Designing an antibody Fv against ubiquitin-related modifier 1

An aspartate in a loop of ubiquitin-related modifier 1 is the most distinctive residue of this site: it meets the starting antibody through both its backbone and its charged side chain. The structures and outcomes here all reflect how a model sees the interface, and none comes from an experiment.

Target sequence: MAAPLSVEVEFGGGAELLFDGVKKHQVTLPGQEEPWDIRSLLVWIKKNLLKERPELFIQGDSVRPGILVLVNDADWELLGELDYQLQDQDSILFISTLHGG

Starting heavy chain (HC) and light chain (LC) variable domains: VH: EVQLVESGGGLVQPGGSLRLSCAASGFEFSIYSMNWVRQAPGKGLEWVGEIEIINGEVTTHYAESVKGRFTISRDDSKNSLYLQMNSLKTEDTAVYYCARGPIVVGNVYYYGSAFDPWGQGTTVTVSS VL: DIVMTQTPLSLSVTPGQPASISCKSSQSLLNSNGDNLLNWVLQKPGQSPQRLIYEASYRDSGVPDRFSGSGSGTDFTLKISRVEAEDVGVYYCMQILDLSTFGQGTKLEIK

Numbering runs sequentially along each chain rather than by an antibody scheme. Binder residues carry HC or LC; the others belong to the target.

That aspartate, Asp73, forms a salt bridge with HC Arg100 and a backbone hydrogen bond with HC Glu28, which lies near the likewise negative Asp75. CDR-H3 rests on Glu10, Leu93, Ile95 and Thr97, while the light chain meets Lys23 and Lys24. Each step edits the parent, the best design so far, and is judged against it.

Q: Step 1. Claim: the LC p.Asp60Ala variant and the parent are predicted to bind about equally. True or false?

A: False; the variant is predicted to bind better and becomes the parent. This CDR-L2 position has no stable contact with the target before or after losing its charge, so contacts do not explain the gain.

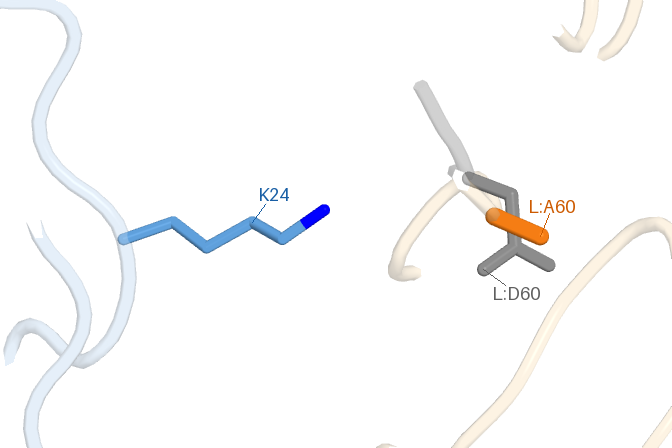
LC p.Asp60Ala and target Lys24, with the old side chain gray, the new one orange and the target blue. Throughout, dashed lines are the polar contacts of just the one model drawn; the text follows the consensus of the predictions, so the two can differ.

Q: Step 2. Is the HC p.Glu28Arg variant a stronger binder?

A: No, it is predicted to bind about as well, and the parent stays. In the parent, this CDR-H1 glutamate only grazes Asp73. Arginine forms a salt bridge with Asp75, but matching that charge brings no apparent net benefit.

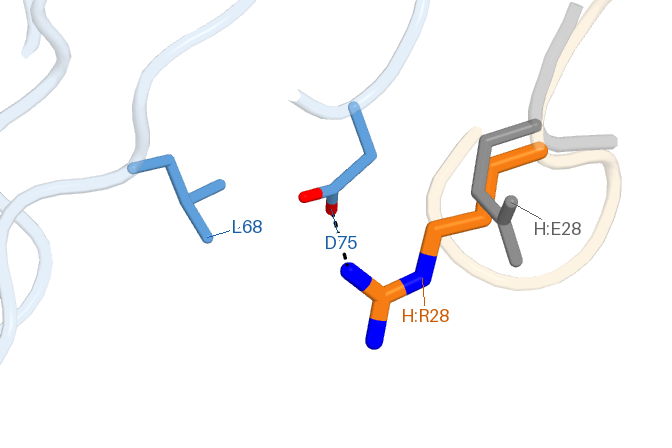
HC p.Glu28Arg with target Leu68 and Asp75.

Q: Step 3. Does HC p.Glu28Thr bring about stronger binding than the parent's?

A: Yes, stronger binding is predicted, and the edit is kept. Where glutamate grazes Asp73, threonine makes a backbone-to-backbone hydrogen bond with it and also bonds to the backbone of Asp75. Next door, HC Phe27 settles against Asp73. A short side chain bearing a hydroxyl seems to suit this loop's exposed backbone.

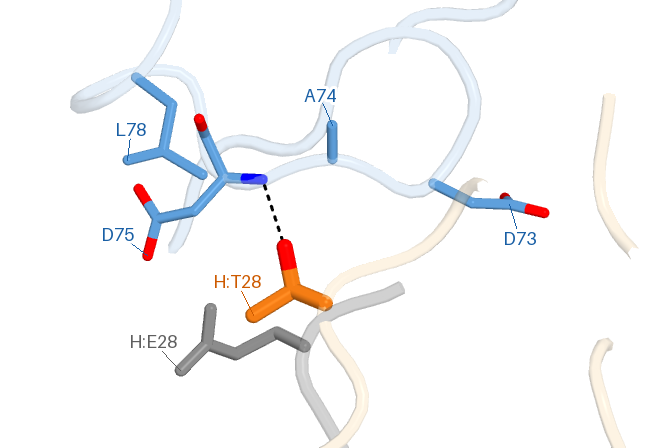
HC p.Glu28Thr with target Asp73, Ala74, Asp75 and Leu78.

Q: Step 4. Explain briefly how HC p.Ile31Leu changes binding.

A: It boosts predicted binding and is carried forward. Isoleucine in CDR-H1 rests on Leu70, whereas leucine, branching farther from the backbone, lightly brushes Leu68, Leu70 and Asp75. These faint contacts do not clearly explain the improvement.

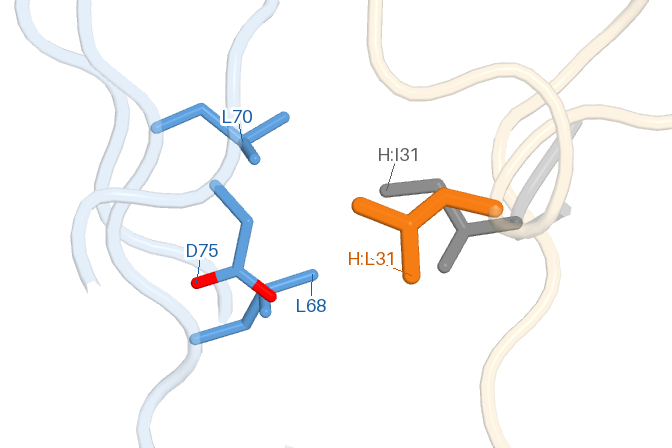
HC p.Ile31Leu with target Leu68, Leu70 and Asp75.

Q: Step 5. Does LC p.Tyr58Gln give better affinity than the parent has?

A: No, predicted affinity is about equal, and tyrosine stays. Its ring in CDR-L2 lies against Lys23. Glutamine gives up that contact, and HC Thr28 loses its packing against Asp75, suggesting that neither contact contributes much here.

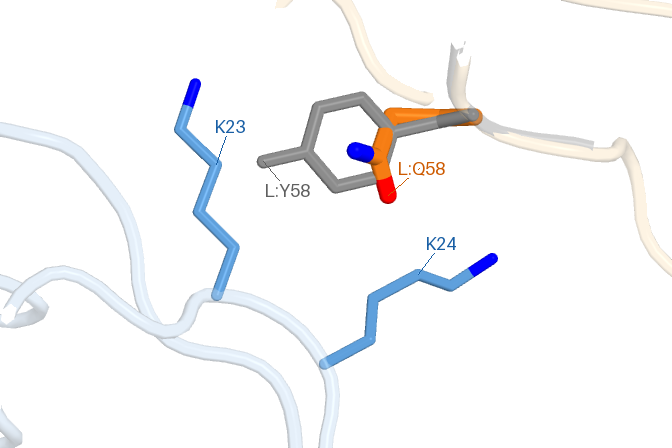
LC p.Tyr58Gln with target Lys23 and Lys24.

Q: Step 6. What consequence do HC p.Tyr32Phe, HC p.Val105Phe and LC p.Asn33Asp together have for binding?

A: Modelled binding becomes stronger, and all three enter the parent. At HC 105 in CDR-H3, valine reaches only Thr97, while phenylalanine spreads across Gly66, Ile67, Leu68, Ile95 and Thr97, a largely nonpolar patch suited to an aromatic ring.

At HC 32 in CDR-H1, removing the hydroxyl trades a hydrogen bond to the Asp73 backbone for glancing contact with Leu70 and Asp73. LC 33 in CDR-L1 has no lasting contact either way. The new packing is a plausible cause, but this step cannot apportion credit.

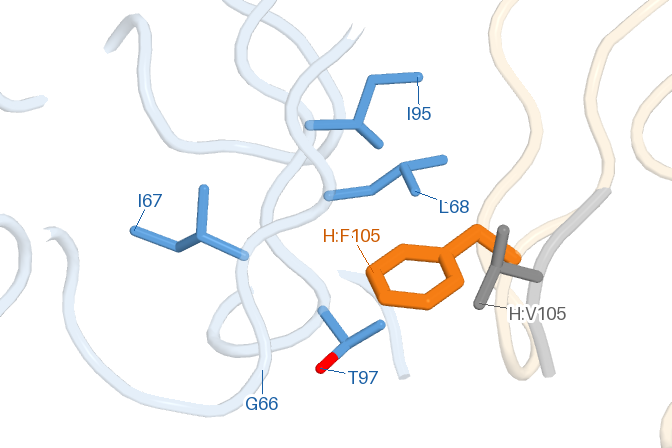
HC p.Val105Phe with target Gly66, Ile67, Leu68, Ile95 and Thr97.

Q: Step 7. Claim: the HC p.Phe27Arg variant and the parent are predicted to bind about equally. True or false?

A: False; predicted binding is far worse, so the edit is dropped. Phenylalanine in CDR-H1 sits against Asp73, whereas arginine lies against Leu78 and bonds to its backbone. HC Thr28 loses its original hydrogen bonds, gaining a different bond to the Asp73 backbone and contact with Ala74. The ring may therefore help hold its neighbour in position.

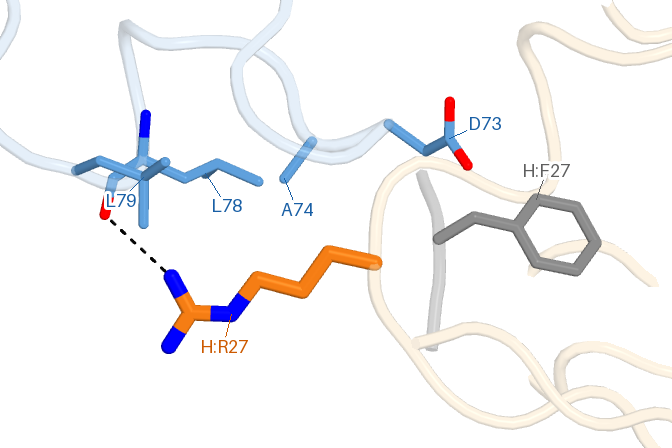
HC p.Phe27Arg with target Asp73, Ala74, Leu78 and Leu79.

Q: Step 8. Is the HC p.Arg100His variant a stronger binder?

A: No, it is predicted to be weaker, and arginine stays. Histidine, shorter and mostly uncharged, replaces the CDR-H3 salt bridge to Asp73 with a faint touch. HC Val2 and HC Phe32 gain packing against Asp73, which apparently cannot make up for the charge pair.

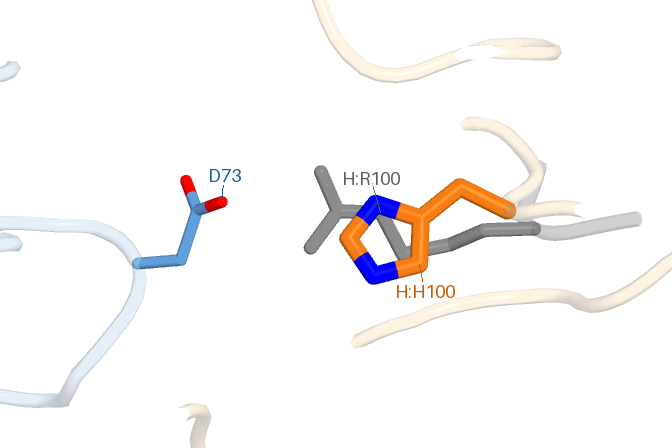
HC p.Arg100His with target Asp73.

Q: Step 9. Does HC p.Phe105Gly bring about stronger binding than the parent's?

A: No, computed binding weakens sharply, and the parent stands. Glycine keeps none of the ring's contacts with Gly66, Ile67, Leu68, Ile95 and Thr97, and may also loosen CDR-H3. This supports the value of covering that patch, though it does not isolate phenylalanine's advantage over valine.

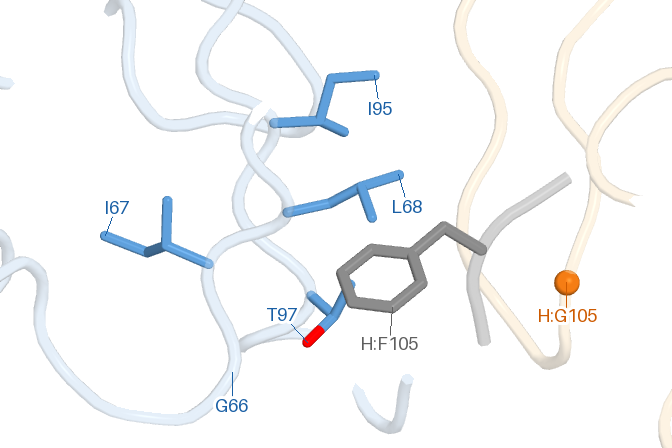
HC p.Phe105Gly with target Gly66, Ile67, Leu68, Ile95 and Thr97.

Q: Step 10. Explain briefly how HC p.Thr28Val changes binding.

A: It severely erodes predicted binding and is discarded. Valine has nearly threonine's shape, with a methyl in place of the hydroxyl. It still rests on Asp75, but the hydrogen bonds to the Asp73 and Asp75 backbones vanish, and HC Phe105 loses Ile67. New contacts elsewhere, including hydrogen bonds from LC Tyr54 to Glu10 and from the LC Arg59 backbone to Lys24, do not compensate. The hydroxyl appears to be what matters.

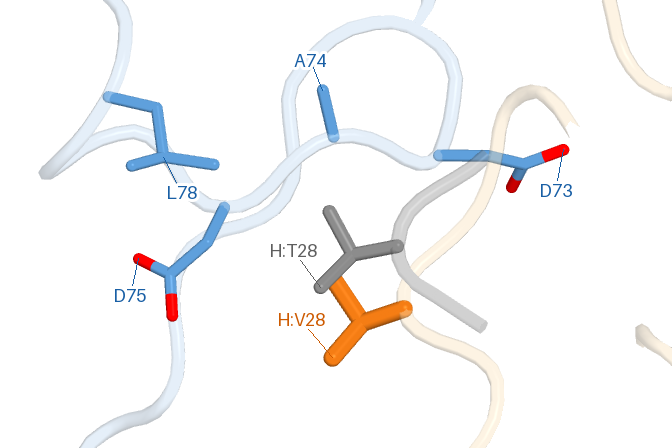
HC p.Thr28Val with target Asp73, Ala74, Asp75 and Leu78.

Q: Step 11. Does HC p.Thr28Ile give better affinity than the parent has?

A: No, predicted affinity is much poorer, and threonine stays. Isoleucine also touches Asp75 without the hydrogen bonds, while HC Phe27 slips off Asp73 and HC Phe105 off Ile67. Extra nonpolar bulk seems no substitute for the hydroxyl.

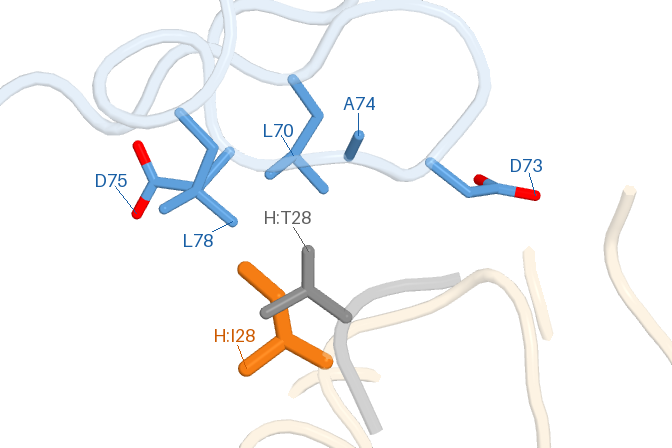
HC p.Thr28Ile with target Leu70, Asp73, Ala74, Asp75 and Leu78.

Q: Step 12. What consequence does LC p.Tyr58Phe have for binding?

A: Essentially none is predicted, so the parent is retained. Without its hydroxyl, the ring only skims Lys23 instead of resting on it. As with glutamine, close contact here looks dispensable.

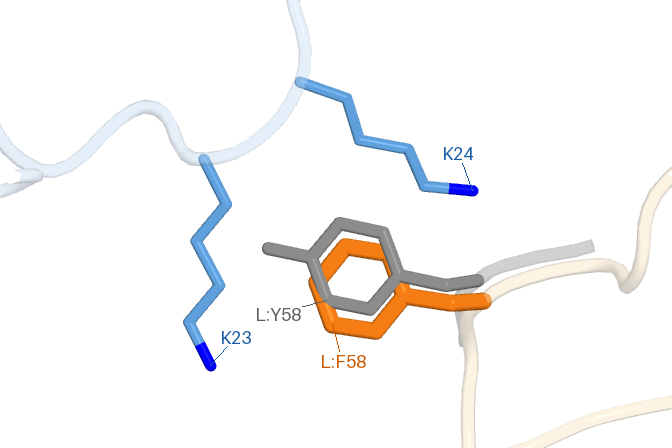
LC p.Tyr58Phe with target Lys23 and Lys24.

Q: Step 13. Claim: the HC p.Asn107His variant and the parent are predicted to bind about equally. True or false?

A: True, they are modelled as about equal, and asparagine stays. Although this position lies in CDR-H3, neither side chain engages the target consistently.

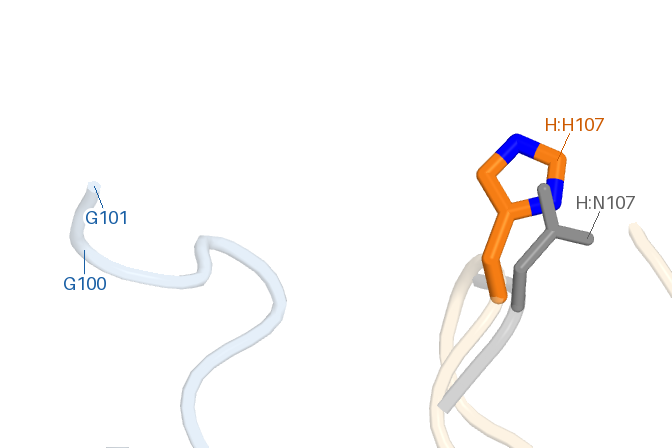
HC p.Asn107His with target Gly100 and Gly101.

Q: Step 14. Is the variant combining HC p.Ile103Ala, LC p.Asp35Pro and LC p.Tyr58Asn a stronger binder?

A: No, it is predicted to be far weaker, and no edit is kept. Alanine at HC 103 in CDR-H3 no longer reaches Ile95, proline in CDR-L1 removes a salt bridge to Lys23, and asparagine gives up tyrosine's packing on that lysine. HC Phe105 also loses Gly66 and Ile67, and HC Val108 loses Gly13. Disturbed CDR-H3 packing is a plausible cause, but this step alone cannot separate the edits.

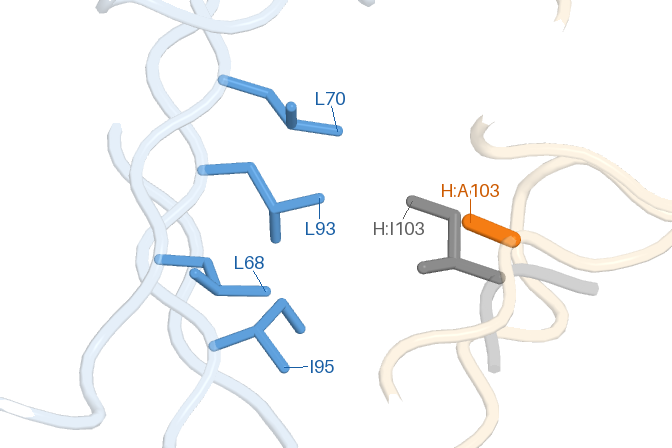
HC p.Ile103Ala with target Leu68, Leu70, Leu93 and Ile95.

Q: Step 15. Does HC p.Thr28Arg bring about stronger binding than the parent's?

A: No, modelled binding weakens greatly, and the edit is dropped. Arginine lies against Asp75 and forms a salt bridge with it, but forfeits the hydrogen bonds to the target's backbone. Arginine looks neutral in step 2 because the comparison there is with glutamate; both fall short of threonine.

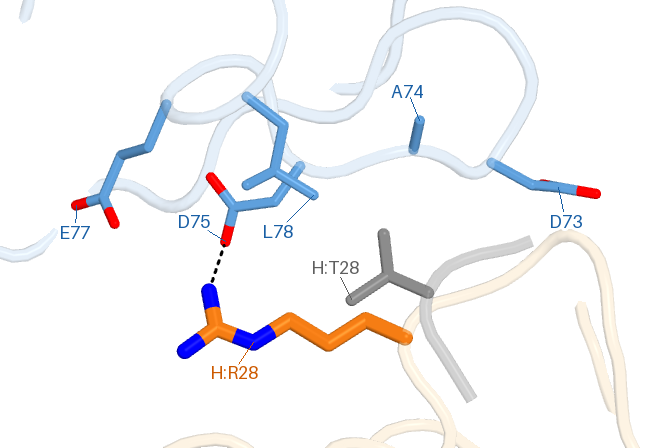
HC p.Thr28Arg with target Asp73, Ala74, Asp75, Glu77 and Leu78.

Q: Step 16. Explain briefly how HC p.Ile54Leu, LC p.Asn31Asp and LC p.Tyr58Asp together change binding.

A: They leave predicted binding about as it is and are not adopted. HC 54 in CDR-H2 and LC 31 in CDR-L1 lack stable target contacts before and after. Aspartate at LC 58 merely brushes Lys23, where tyrosine rests, and forms no salt bridge despite the opposite charges.

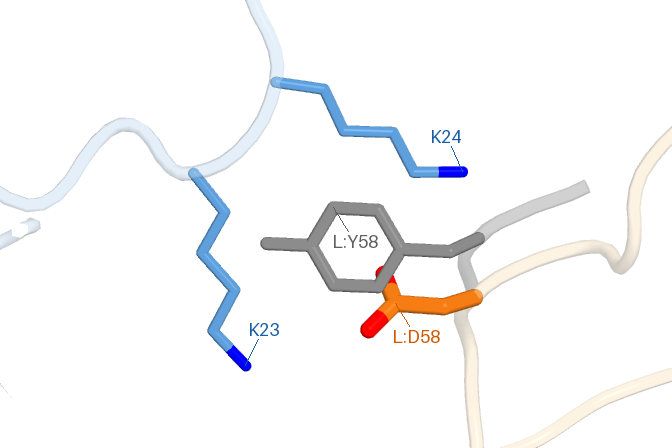
LC p.Tyr58Asp with target Lys23 and Lys24.

Q: Step 17. Does HC p.Val108Tyr give better affinity than the parent has?

A: No, expected affinity is about equal, so valine stays. This CDR-H3 valine covers Gly13 and Thr97, whereas tyrosine covers Gly12, Gly13 and Ile95. HC Leu31 settles on Leu70 and HC Phe32 on Asp73, but HC Phe105 loses Ile67. The gains and losses may cancel.

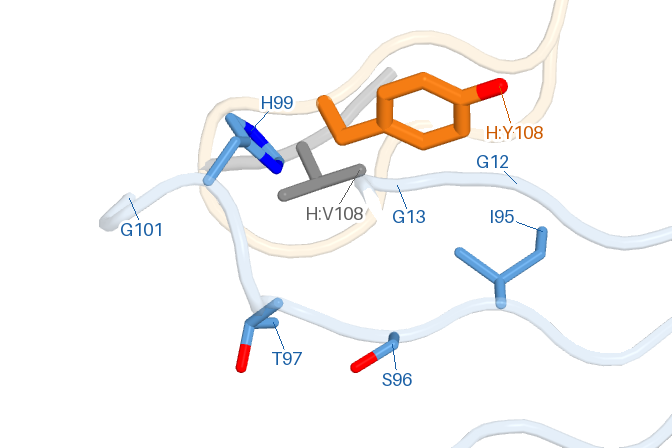
HC p.Val108Tyr with target residues including Gly12, Gly13, Ile95 and Thr97.

Q: Step 18. What consequence does LC p.Asp35Pro have for binding?

A: Predicted binding is essentially unchanged, and the parent stands. The salt bridge to Lys23 dwindles to a slight touch, perhaps tolerable because LC Glu55 also pairs with that lysine in the parent. Since LC 58 accepts several replacements too, HC p.Ile103Ala becomes the likeliest cause of the loss in step 14, though it is never tested alone.

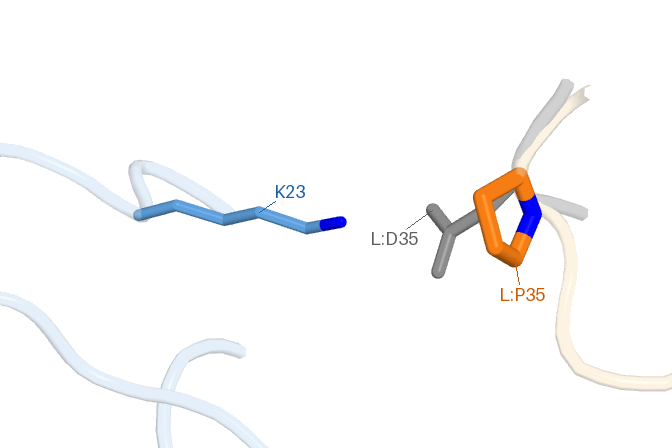
LC p.Asp35Pro with target Lys23.

The best design overall comes from step 6. It carries HC p.Glu28Thr, p.Ile31Leu, p.Tyr32Phe and p.Val105Phe, with LC p.Asn33Asp and p.Asp60Ala. It is predicted to bind far better than the start, with a confidently modelled interface.

Final sequences: VH: EVQLVESGGGLVQPGGSLRLSCAASGFTFSLFSMNWVRQAPGKGLEWVGEIEIINGEVTTHYAESVKGRFTISRDDSKNSLYLQMNSLKTEDTAVYYCARGPIVFGNVYYYGSAFDPWGQGTTVTVSS VL: DIVMTQTPLSLSVTPGQPASISCKSSQSLLNSDGDNLLNWVLQKPGQSPQRLIYEASYRASGVPDRFSGSGSGTDFTLKISRVEAEDVGVYYCMQILDLSTFGQGTKLEIK

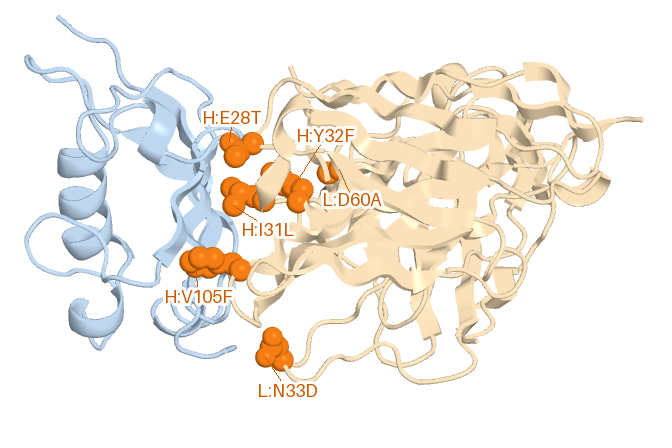
The final complex, with the target pale blue, the binder pale orange and side chains that differ from the start as orange spheres.

The predictions favor a binder whose heavy chain holds both the acidic loop and the nonpolar strand surface. At Asp73 and Asp75, they favor an aromatic ring at HC 27, a small hydrogen-bonding threonine at HC 28 and a positively charged arginine at HC 100. Around Leu68 and Ile95, they favor a large hydrophobic ring at HC 105, leucine over isoleucine at HC 31 and probably a substantial aliphatic side chain at HC 103. HC Tyr110 contacts Glu10, Leu93 and Ile95 but remains untested.

LC 35, LC 58, HC 107 and HC 108 tolerate the single replacements tried, without gain. The changes to avoid, by these predictions, are stripping the side chain from HC 105, putting arginine at HC 27, breaking the salt bridge to Asp73, and trading the hydrogen bonds of HC Thr28 for nonpolar contact or a charge pair.